# Editing an antibody Fv against the S4 domain-containing protein YaaA

Target sequence: MIIIKYFTIVGDCITLGQFLKEESIVSSGGQAKFYLQDNPVTLNGALENRRGKKIRVGDHLLVDGQEYEFRRED

Starting design, numbered sequentially along each chain: VH: EVQLLESGGGLEQPGGSLRLSCVVSGFTFSMYMMNWVRQAPGKGLEWVAIIYPLGKNTYHADSVKGRFTISRDDSKNTLFLQMNNLRAEDTAVYYCTTYDPSLRGGPLAFWGQGTLVTVSS VL: DIVMTQSPLSLPVSPGEPASISCRSTQSLSTSYYSRLDWYLQKPGQSPQLLIYLASNRASGVPDRFSGSGSGTYFTLKISRVEAEDFGVYYCVQNLGFLPTFGQGTKLEIK

Modelled complex:
């Protein structure tokens, strides 16, 4: 069974750095930068190391082996 | 412009070994998750293995775990599959495949032509 | 593991006729607006080619006679008028995780 975590985006998108903070993977934007340098975060199948990258509903994010799906707040 | 070119297939005996290669061009190889998918003659597609960028995390299908090892050499833009202790059921065309990250959801959009592995006595 | 089941396994059609292929999964593939279900065509002697991603989006260069629909655990690929280049084997593929599973294939063949 594949376990997927769901995350609700407020508005149109969330940046990767903001996502990492909201999920308590990092505590700050500065920590997000260092985290992304050494940890495999992929967006739609390719490495993403830009903390400002916008993530939208329908994107497929993988963070340290954990799959994430994104929902919109209605 | 994107090319994935597999090689290294051939005829082997059960218990033998082969190493498949896939040379990649048209994107920054080191940033991509890469996969092997196989297809036995007259049969459907079966995922075999995946390798992540950075840290080279890997996962293998249960049917090949412990016998096959996916690896990559980013300096040569090359994906590998080391196949040990080959069995007759490993007979298949092996495809190198990866995602198009410009497509939402990350589908497997790029496929090589495949290389045939035949395992028989 | 997510099991993908296609129906029919063989679909004889004449050129110009419509065709419909179904795919069921043992687990919901749907998120809010999207389902993690892709469709591929493998023509004889060729590699698989992406037709449809996220259940309903046509990949670049795919004619609009191909349409995908469905949600949850049931999905359909339709061809409004089959053409000669459409014959081959169609696969549905779950993309909920990065470790895909494939349907067993539907062979679209000349009636």
């Amino acid at each position: 069974m594949i376990i997927i975590k769901y995350f609700t985006i407020v508005g149109d998108c969330i940046t990767l750095g903001q996502f990492l903070k909201e999920e308590s993977i990092v505590s700050s934007g500065g920590q997000a930068k260092f985290y992304l340098q050494d940890n495999p975060v992929t967006l739609n199948g390719a490495l993403e190391n830009r903390r400002g990258k916008k993530i939208r509903v329908g994107d497929h994010l993988l963070v340290d082996g954990q799959e994430y799906e994104f929902r919109r707040e209605d | 412009e994107v090319q994935l070119l597999e090689s290294g297939g051939g005829l082997e005996q059960p218990g033998g070994s082969l190493r498949l290669s896939c040379v990649v061009s048209g994107f920054t190889f080191s940033m991509y998750m890469m996969n092997w998918v196989r297809q036995a003659p007259g049969k459907g597609l079966e995922w075999v293995a995946i390798i992540y960028p950075l840290g080279k995390n890997t996962y293998h299908a249960d049917s090949v775990k412990g016998r096959f090892t996916i690896s990559r050499d980013d300096s040569k833009n090359t994906l590998f599959l080391q196949m040990n202790n080959l069995r007759a059921e490993d007979t298949a065309v092996y495809y190198c495949t990866t995602y198009d990250p410009s497509l939402r959801g990350g589908p497997l959009a790029f496929w090589g032509q495949g290389t045939l592995v035949t395992v028989s006595s | 593991d997510i099991v993908m089941t296609q129906s029919p396994l063989s679909l004889p059609v004449s050129p110009g006729e419509p065709a419909s292929i179904s795919c069921r999964s043992t687990q919901s593939l749907s998120t809010s607006y999207y389902s993690r279900l892709d469709w591929y065509l493998q023509k004889p002697g060729q590699s698989p080619q992406l037709l449809i991603y996220l259940a309903s989006n046509r990949a670049s260069g795919v004619p609009d006679r191909f349409s995908g629909s469905g949600s949850g655990t049931y999905f359909t690929l339709k061809i409004s008028r089959v053409e000669a280049e459409d014959f081959g084997v169609y696969y549905c593929v779950q993309n909920l995780g990065f470790l895909p599973t494939f349907g067993q294939g539907t062979k679209l063949e000349i009636k």

Every structure and binding outcome here is a computed prediction, with no measurement behind it.

## Mutant 1

How do phenylalanine in place of VH Met33, arginine in place of VH Leu54 and arginine in place of VL Leu96 affect the bound state?

Result: It is predicted to be destabilised relative to the starting design, which remains the incumbent. Phe33 loses methionine's contact with target Leu62, while Arg54 still meets target Leu47. Arg96 gives up a backbone hydrogen bond to target His60 and only grazes target Ile4, whose hydrocarbon side chain probably suits leucine better.

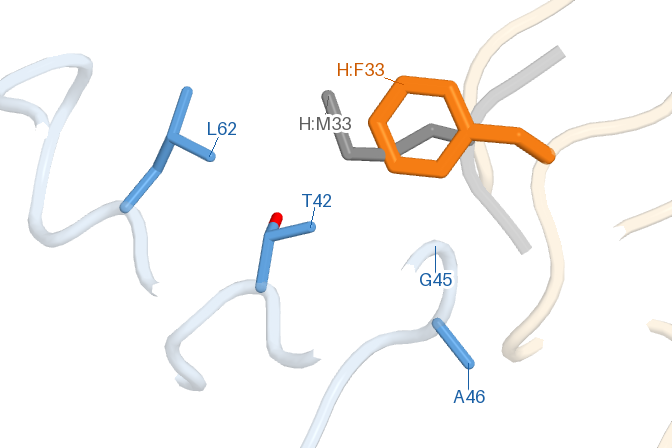
Phenylalanine (orange) in place of VH Met33 (gray), with target Thr42, Gly45 and Leu62 (blue). Here and below, any dashes link polar atoms that lie close in one sampled model; only those that persist from model to model count as bonds in the text.

## Mutant 2

Do leucine in place of VH Pro53, tyrosine in place of VH Gly105 and phenylalanine in place of VL Leu96 bring a gain of affinity?

Result: No, predicted affinity falls sharply, and no reliable complex emerges. Gly105, in CDR-H3, hydrogen-bonds through its backbone to target Asn44, Gly58 and His60. So close an approach may leave no room for a ring, though the other edits could also contribute.

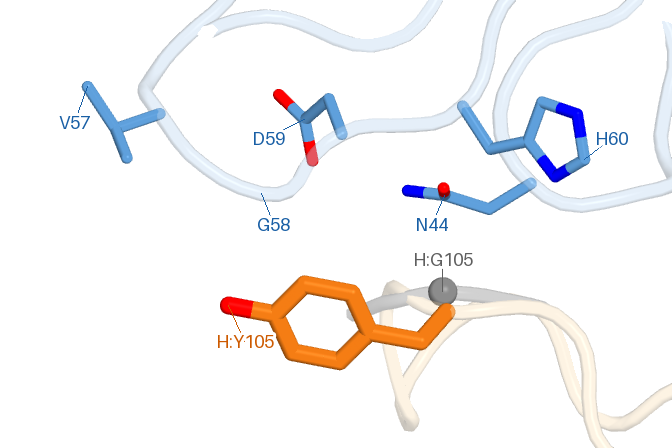
Tyrosine in place of VH Gly105, with target Asn44, Gly58 and His60.

## Mutant 3

Does tyrosine in place of VH Asn57 strengthen the hold on the target?

Result: No, predicted binding stays roughly level. Asparagine has no stable contact, whereas tyrosine reaches from CDR-H2 to target Pro40 and hydrogen-bonds to target Asp64. These additions bring no clear benefit, and the edit is dropped.

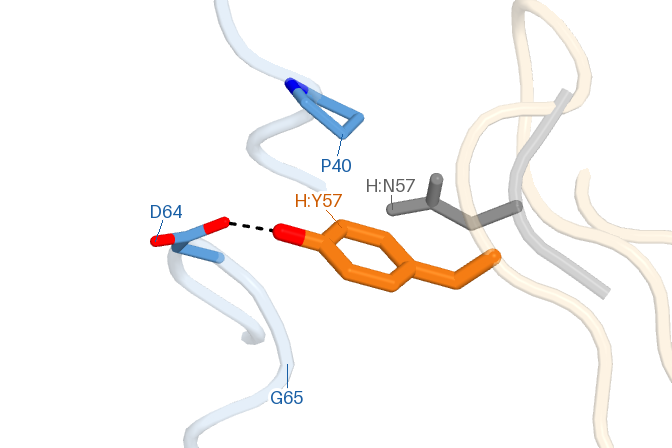
Tyrosine in place of VH Asn57, with target Pro40 and Asp64.

## Mutant 4

Is threonine in place of VH Asp100, with tyrosine in place of VH Pro101 and tryptophan in place of VL Ser32, a gain, a loss or neutral?

Result: A large predicted loss, with the binder's placement uncertain. Asp100 and Ser32 only skim the target, but Pro101 rests against target Asn44 and Ala46. Removing its rigid ring may loosen CDR-H3, although no edit is isolated.

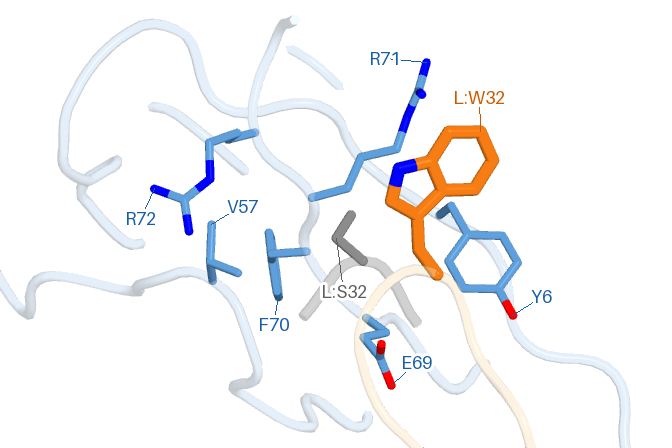
Tryptophan in place of VL Ser32, with target Phe70, Arg71 and Arg72.

## Mutant 5

What does methionine in place of VL Ser32 do to the bound state?

Result: The model destabilises it. Serine, in CDR-L1, brushes target Phe70 and Arg71, and methionine brushes only Arg71. The longer, nonpolar chain finds nothing to nestle against, but that slight contact change hardly explains the loss.

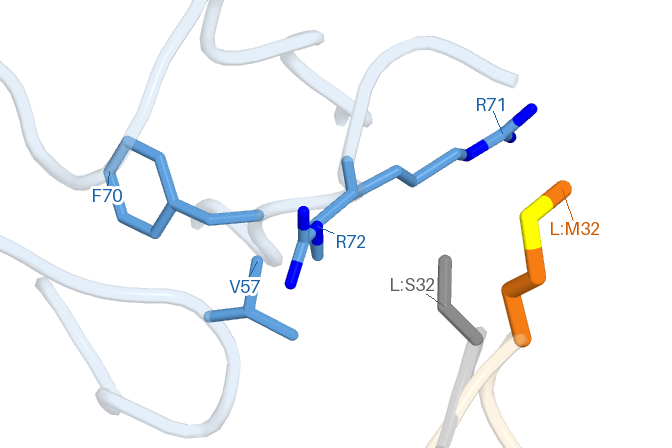
Methionine in place of VL Ser32, with target Phe70 and Arg71.

## Mutant 6

Is arginine in place of VL Ser32 a gain-of-affinity edit?

Result: No, expected affinity is about unchanged, so serine stays. Arginine trades serine's glancing contacts for a salt bridge with target Asp74. Water may compete for this pairing at the target's C-terminus, limiting its value.

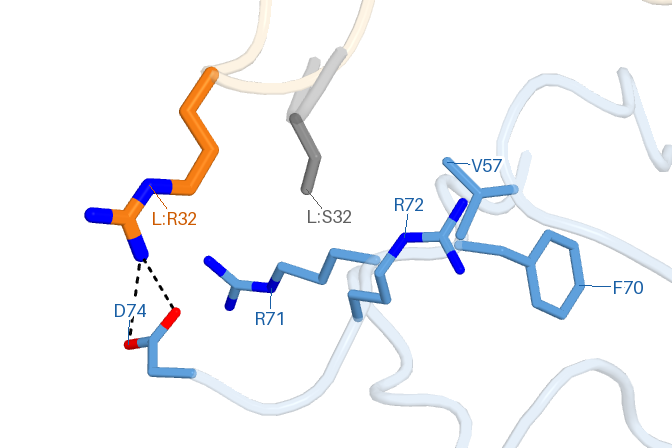
Arginine in place of VL Ser32, with target Arg71 and Asp74.

## Mutant 7

Does tyrosine in place of VL Ser32 tighten the binder's grip?

Result: No, modelled binding weakens. Tyrosine lies against target Arg71 and hydrogen-bonds to target Asp74. However, VL Tyr34 leaves target Val57, and VL Arg36 loses its bond to the backbone of target Asp59, suggesting that the ring displaces its neighbours.

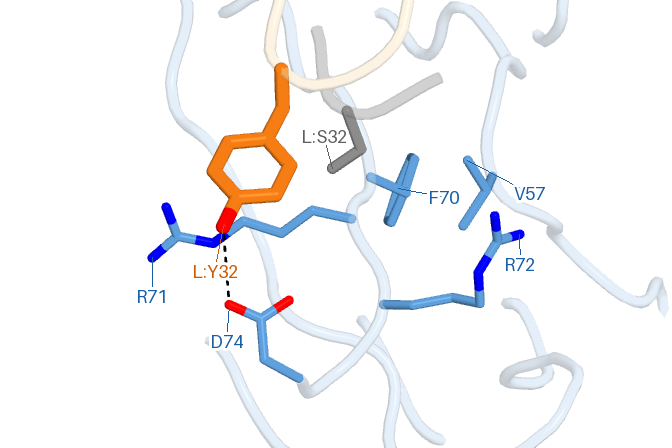
Tyrosine in place of VL Ser32, with target Val57, Arg71 and Asp74.

## Mutant 8

Gain, loss or neutral: aspartate in place of VH Pro101, tyrosine in place of VH Gly105 and lysine in place of VL Tyr33?

Result: A heavy predicted loss, without a dependable binding geometry. Both CDR-H3 positions change again. Tyr33 also normally leans on target Val57 and Arg72, where lysine would set one positive charge near another.

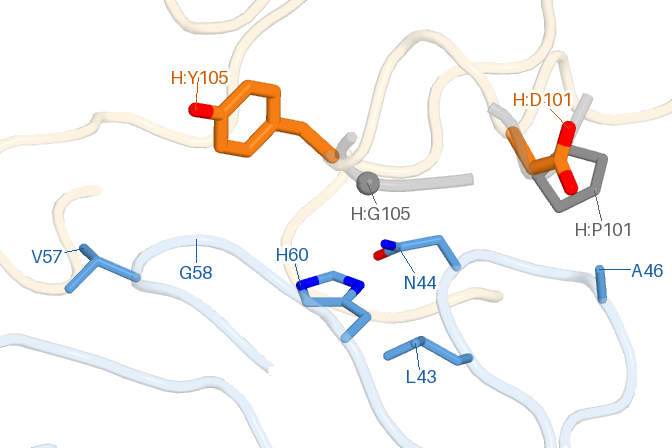
Aspartate in place of VH Pro101 and tyrosine in place of VH Gly105, with target Asn44, Ala46 and His60.

## Mutant 9

How does the bound state respond to methionine in place of VL Ser32, lysine in place of VL Leu96 and asparagine in place of VL Phe98?

Result: It is greatly destabilised in the prediction, and its structure is uncertain. Methionine is already unfavourable alone. The two CDR-L3 edits put polar groups where Leu96 covers target Ile4 and Phe98 spans target Asn44, Gly45, His60 and Leu62, probably sacrificing hydrophobic packing.

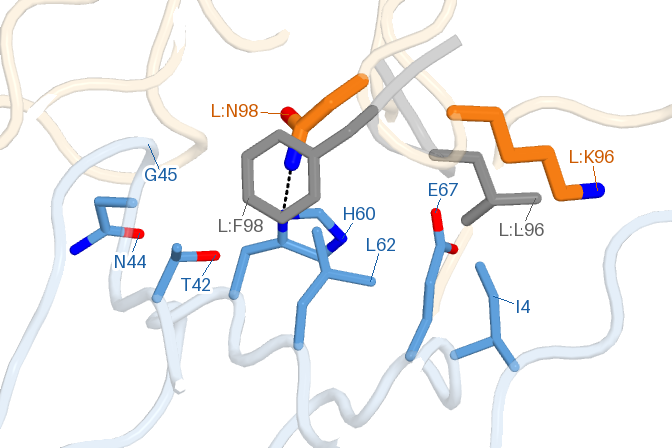
Lysine in place of VL Leu96 and asparagine in place of VL Phe98, with target Ile4, His60 and Leu62.

## Mutant 10

Does affinity rise with leucine in place of VH Pro53, serine in place of VH Pro101 and glutamate in place of VL Phe98?

Result: No, computed affinity drops steeply, and the binder finds no settled position. Pro53 normally meets target Thr42 and Leu47. Losing both prolines may relax two loops, while glutamate brings charge to phenylalanine's site beside target Leu62.

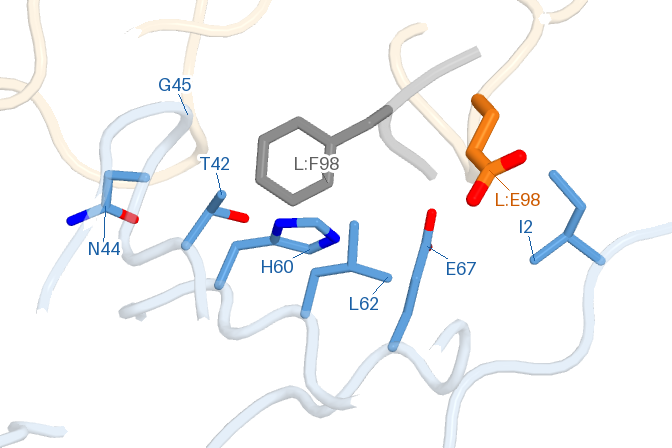
Glutamate in place of VL Phe98, with target His60, Leu62 and Glu67.

## Mutant 11

Does aspartate in place of VL Gln27 strengthen binding?

Result: No, predicted binding is much the same. Neither residue keeps a lasting contact with the target, so the new charge apparently has no partner. Glutamine stays.

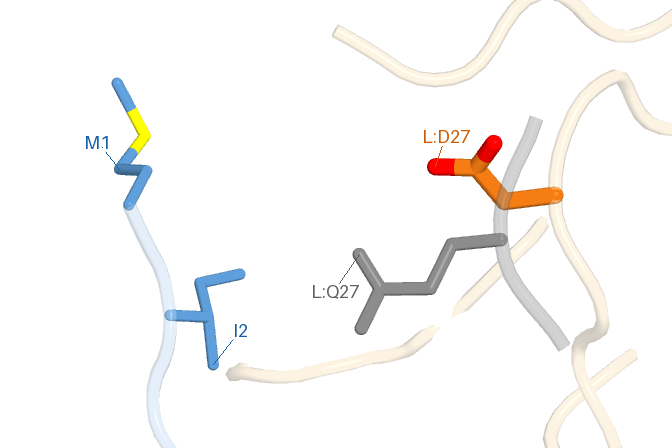
Aspartate in place of VL Gln27, with target Met1 and Ile2.

## Mutant 12

How would you label glutamine in place of VH Leu103, isoleucine in place of VH Gly105 and phenylalanine in place of VL Leu96: gain, loss or neutral?

Result: A large predicted loss, with no trustworthy complex. Leu103 only grazes target Asn44. Branched isoleucine could obstruct Gly105's backbone bonds, but Phe96, shared with mutant 2, is also a suspect.

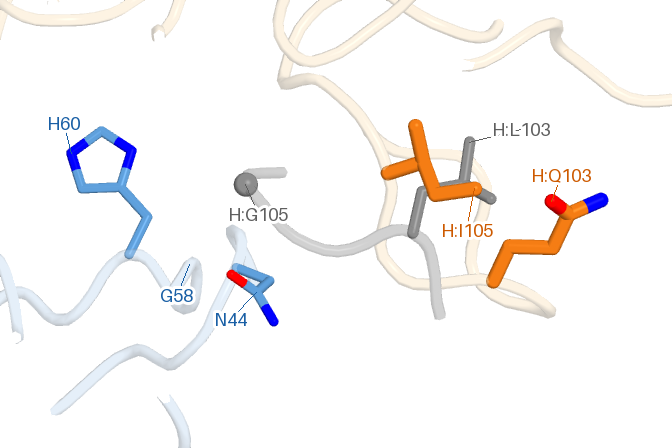
Glutamine in place of VH Leu103 and isoleucine in place of VH Gly105, overlaid on the incumbent's pose with target Asn44, Gly58 and His60.

## Mutant 13

What happens to the bound state with threonine in place of VH Pro53, tryptophan in place of VH Tyr99 and threonine in place of VL Tyr33?

Result: It is predicted to be strongly destabilised, with the docking unresolved. Tryptophan may crowd target Gly45, where Tyr99 sits, and Thr33 may be too short to reach target Val57 and Arg72.

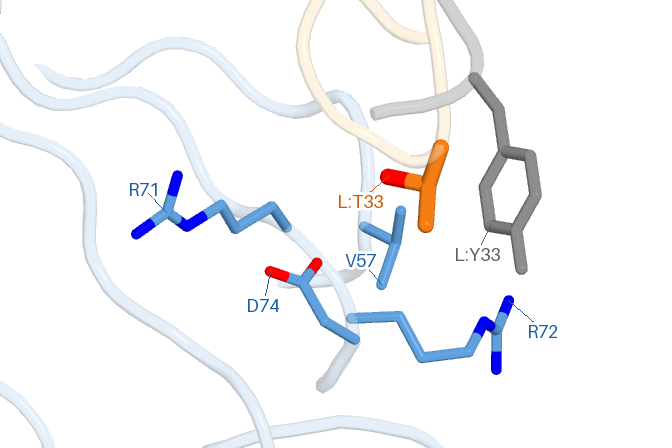
Threonine in place of VL Tyr33, with target Val57 and Arg72.

## Mutant 14

Do isoleucine in place of VH Pro53, leucine in place of VL Tyr34 and leucine in place of VL Gly97 raise affinity?

Result: No, modelled affinity is about level, and the incumbent stands. Ile53 keeps target Thr42 and Leu47 and adds Pro40, so proline is not indispensable. Leu97 settles against target Ile2, Ile4 and Glu67, which glycine scarcely reaches, while Leu34 loses target Gly58. These changes may cancel.

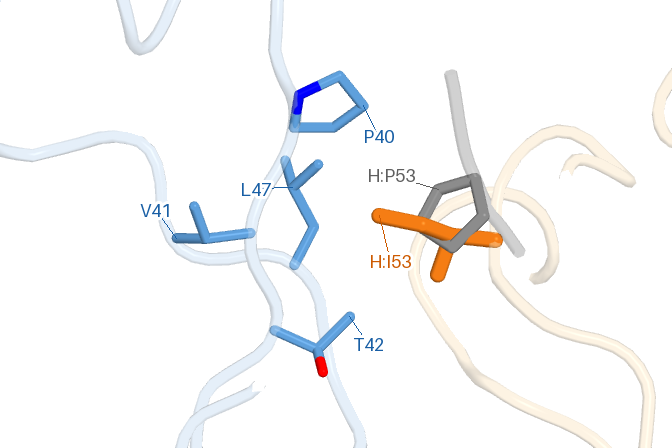
Isoleucine in place of VH Pro53, with target Pro40, Thr42 and Leu47.

## Mutant 15

Does phenylalanine in place of VH Tyr52 strengthen the hold on the target?

Result: Yes, predicted binding strengthens, and this mutant becomes the incumbent. Both rings rest on target Leu62. Tyrosine's hydroxyl has no hydrogen bond to the target, so removing it plausibly suits this nonpolar spot. Elsewhere, the binder gains contacts with target Met1, Ile2 and Asn39 but loses some with Asn44 and His60.

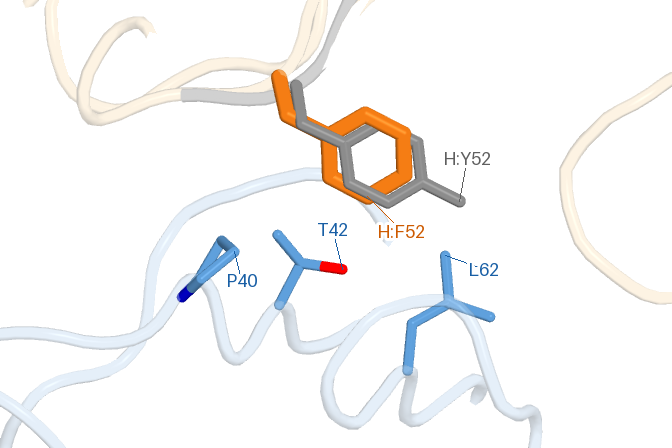
Phenylalanine in place of VH Tyr52, with target Thr42 and Leu62.

## Mutant 16

Gain, loss or neutral: phenylalanine in place of VH Tyr99, aspartate in place of VL Asn95 and threonine in place of VL Leu96?

Result: A large predicted loss against the Phe52 incumbent. Phe99 still meets target Gly45, and Thr96 still meets target Ile2 and Ile4. Asp95 loses a backbone hydrogen bond to target His60, and VH Met33 leaves target Leu62. These shifts only partly explain so large a drop.

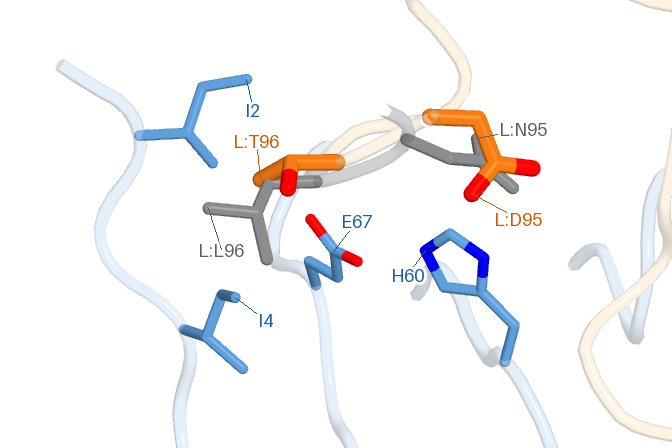
Aspartate in place of VL Asn95 and threonine in place of VL Leu96, with target Ile2, Ile4 and His60.

## Mutant 17

How is the bound state affected by proline in place of VH Arg104, leucine in place of VH Gly106 and valine in place of VL Thr31?

Result: It is predicted to be stabilised, and all three edits join Phe52 in the incumbent. Leu106 fills space against target Asn44 and His60 that glycine hardly touches. Pro104 keeps target Gly58, gives up a bond to the backbone of target Val57, and removes a charge that starts out near target Arg56. Val31 trades a hydrogen bond to target Glu69 for packing against target Tyr6. Better filling and a stiffer loop may help, but no edit can be credited alone.

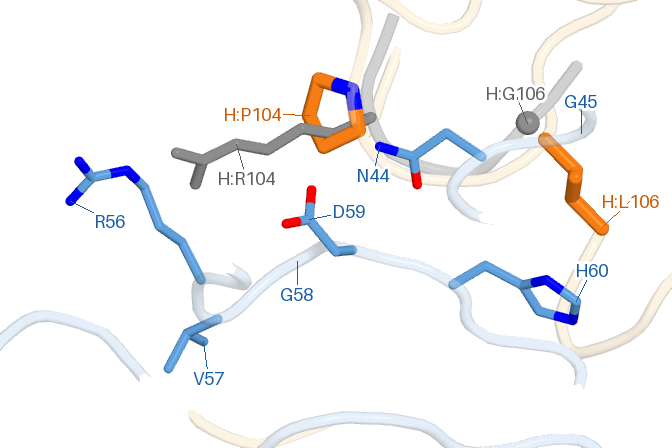
Proline in place of VH Arg104 and leucine in place of VH Gly106, with target Asn44, Arg56, Gly58 and His60.

## Mutant 18

Do phenylalanine in place of VH Leu54, tyrosine in place of VH Asn57 and threonine in place of VL Ser30 improve affinity?

Result: No, expected affinity stays about the same, so none is kept. Phe54 retains target Leu47 but loses Pro40, and position 30 still has no steady contact. Tyr57 hydrogen-bonds to target Asp64, as in mutant 3, and VH Lys56 forms a salt bridge there, without net benefit.

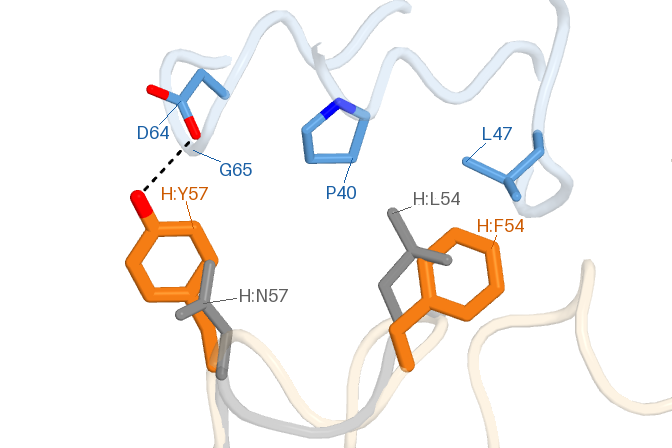
Phenylalanine in place of VH Leu54 and tyrosine in place of VH Asn57, with target Pro40, Leu47 and Asp64.

## What the predictions favour

Mutant 17 is the best design, carrying VH Phe52, Pro104 and Leu106 and VL Val31. It is predicted to bind far better than the start, through a confidently modelled interface.

Final sequence: VH: EVQLLESGGGLEQPGGSLRLSCVVSGFTFSMYMMNWVRQAPGKGLEWVAIIFPLGKNTYHADSVKGRFTISRDDSKNTLFLQMNNLRAEDTAVYYCTTYDPSLPGLPLAFWGQGTLVTVSS VL: DIVMTQSPLSLPVSPGEPASISCRSTQSLSVSYYSRLDWYLQKPGQSPQLLIYLASNRASGVPDRFSGSGSGTYFTLKISRVEAEDFGVYYCVQNLGFLPTFGQGTKLEIK

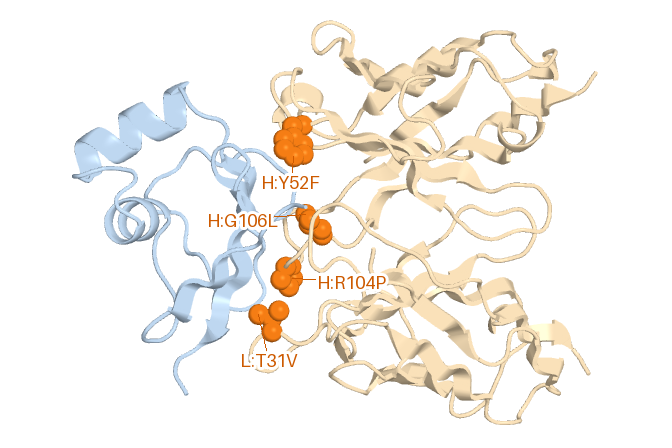
The final complex, with the target pale blue, the binder pale orange and the changed side chains as orange spheres.

The predictions favour nonpolar packing around backbone hydrogen bonds. The target's loop from Asn44 to Leu47 bonds with the backbones of VH Met31, Met33, Leu103 and Gly105, and target Leu47 takes nonpolar partners at VH 53 and 54. Target Leu62 prefers phenylalanine to tyrosine at VH 52, the only improvement traced to a single edit. Around target Asn44, Gly58 and His60, the favoured CDR-H3 has prolines at 101 and 104, glycine at 105 and leucine at 106.

On the VL side, Val31 covers target Tyr6, Tyr33 lies against target Arg72, and Phe98 ends up against target Ile2 and Glu67. Target Glu69 takes polar partners, Tyr34 and Arg36.

The models argue against methionine or tyrosine at VL 32. Every mutant that replaces VH Pro101, VH Gly105, VL Tyr33, VL Leu96 or VL Phe98 also fares worse, though always alongside other edits. Extra polar contacts with target Asp64 or Asp74 bring no predicted gain.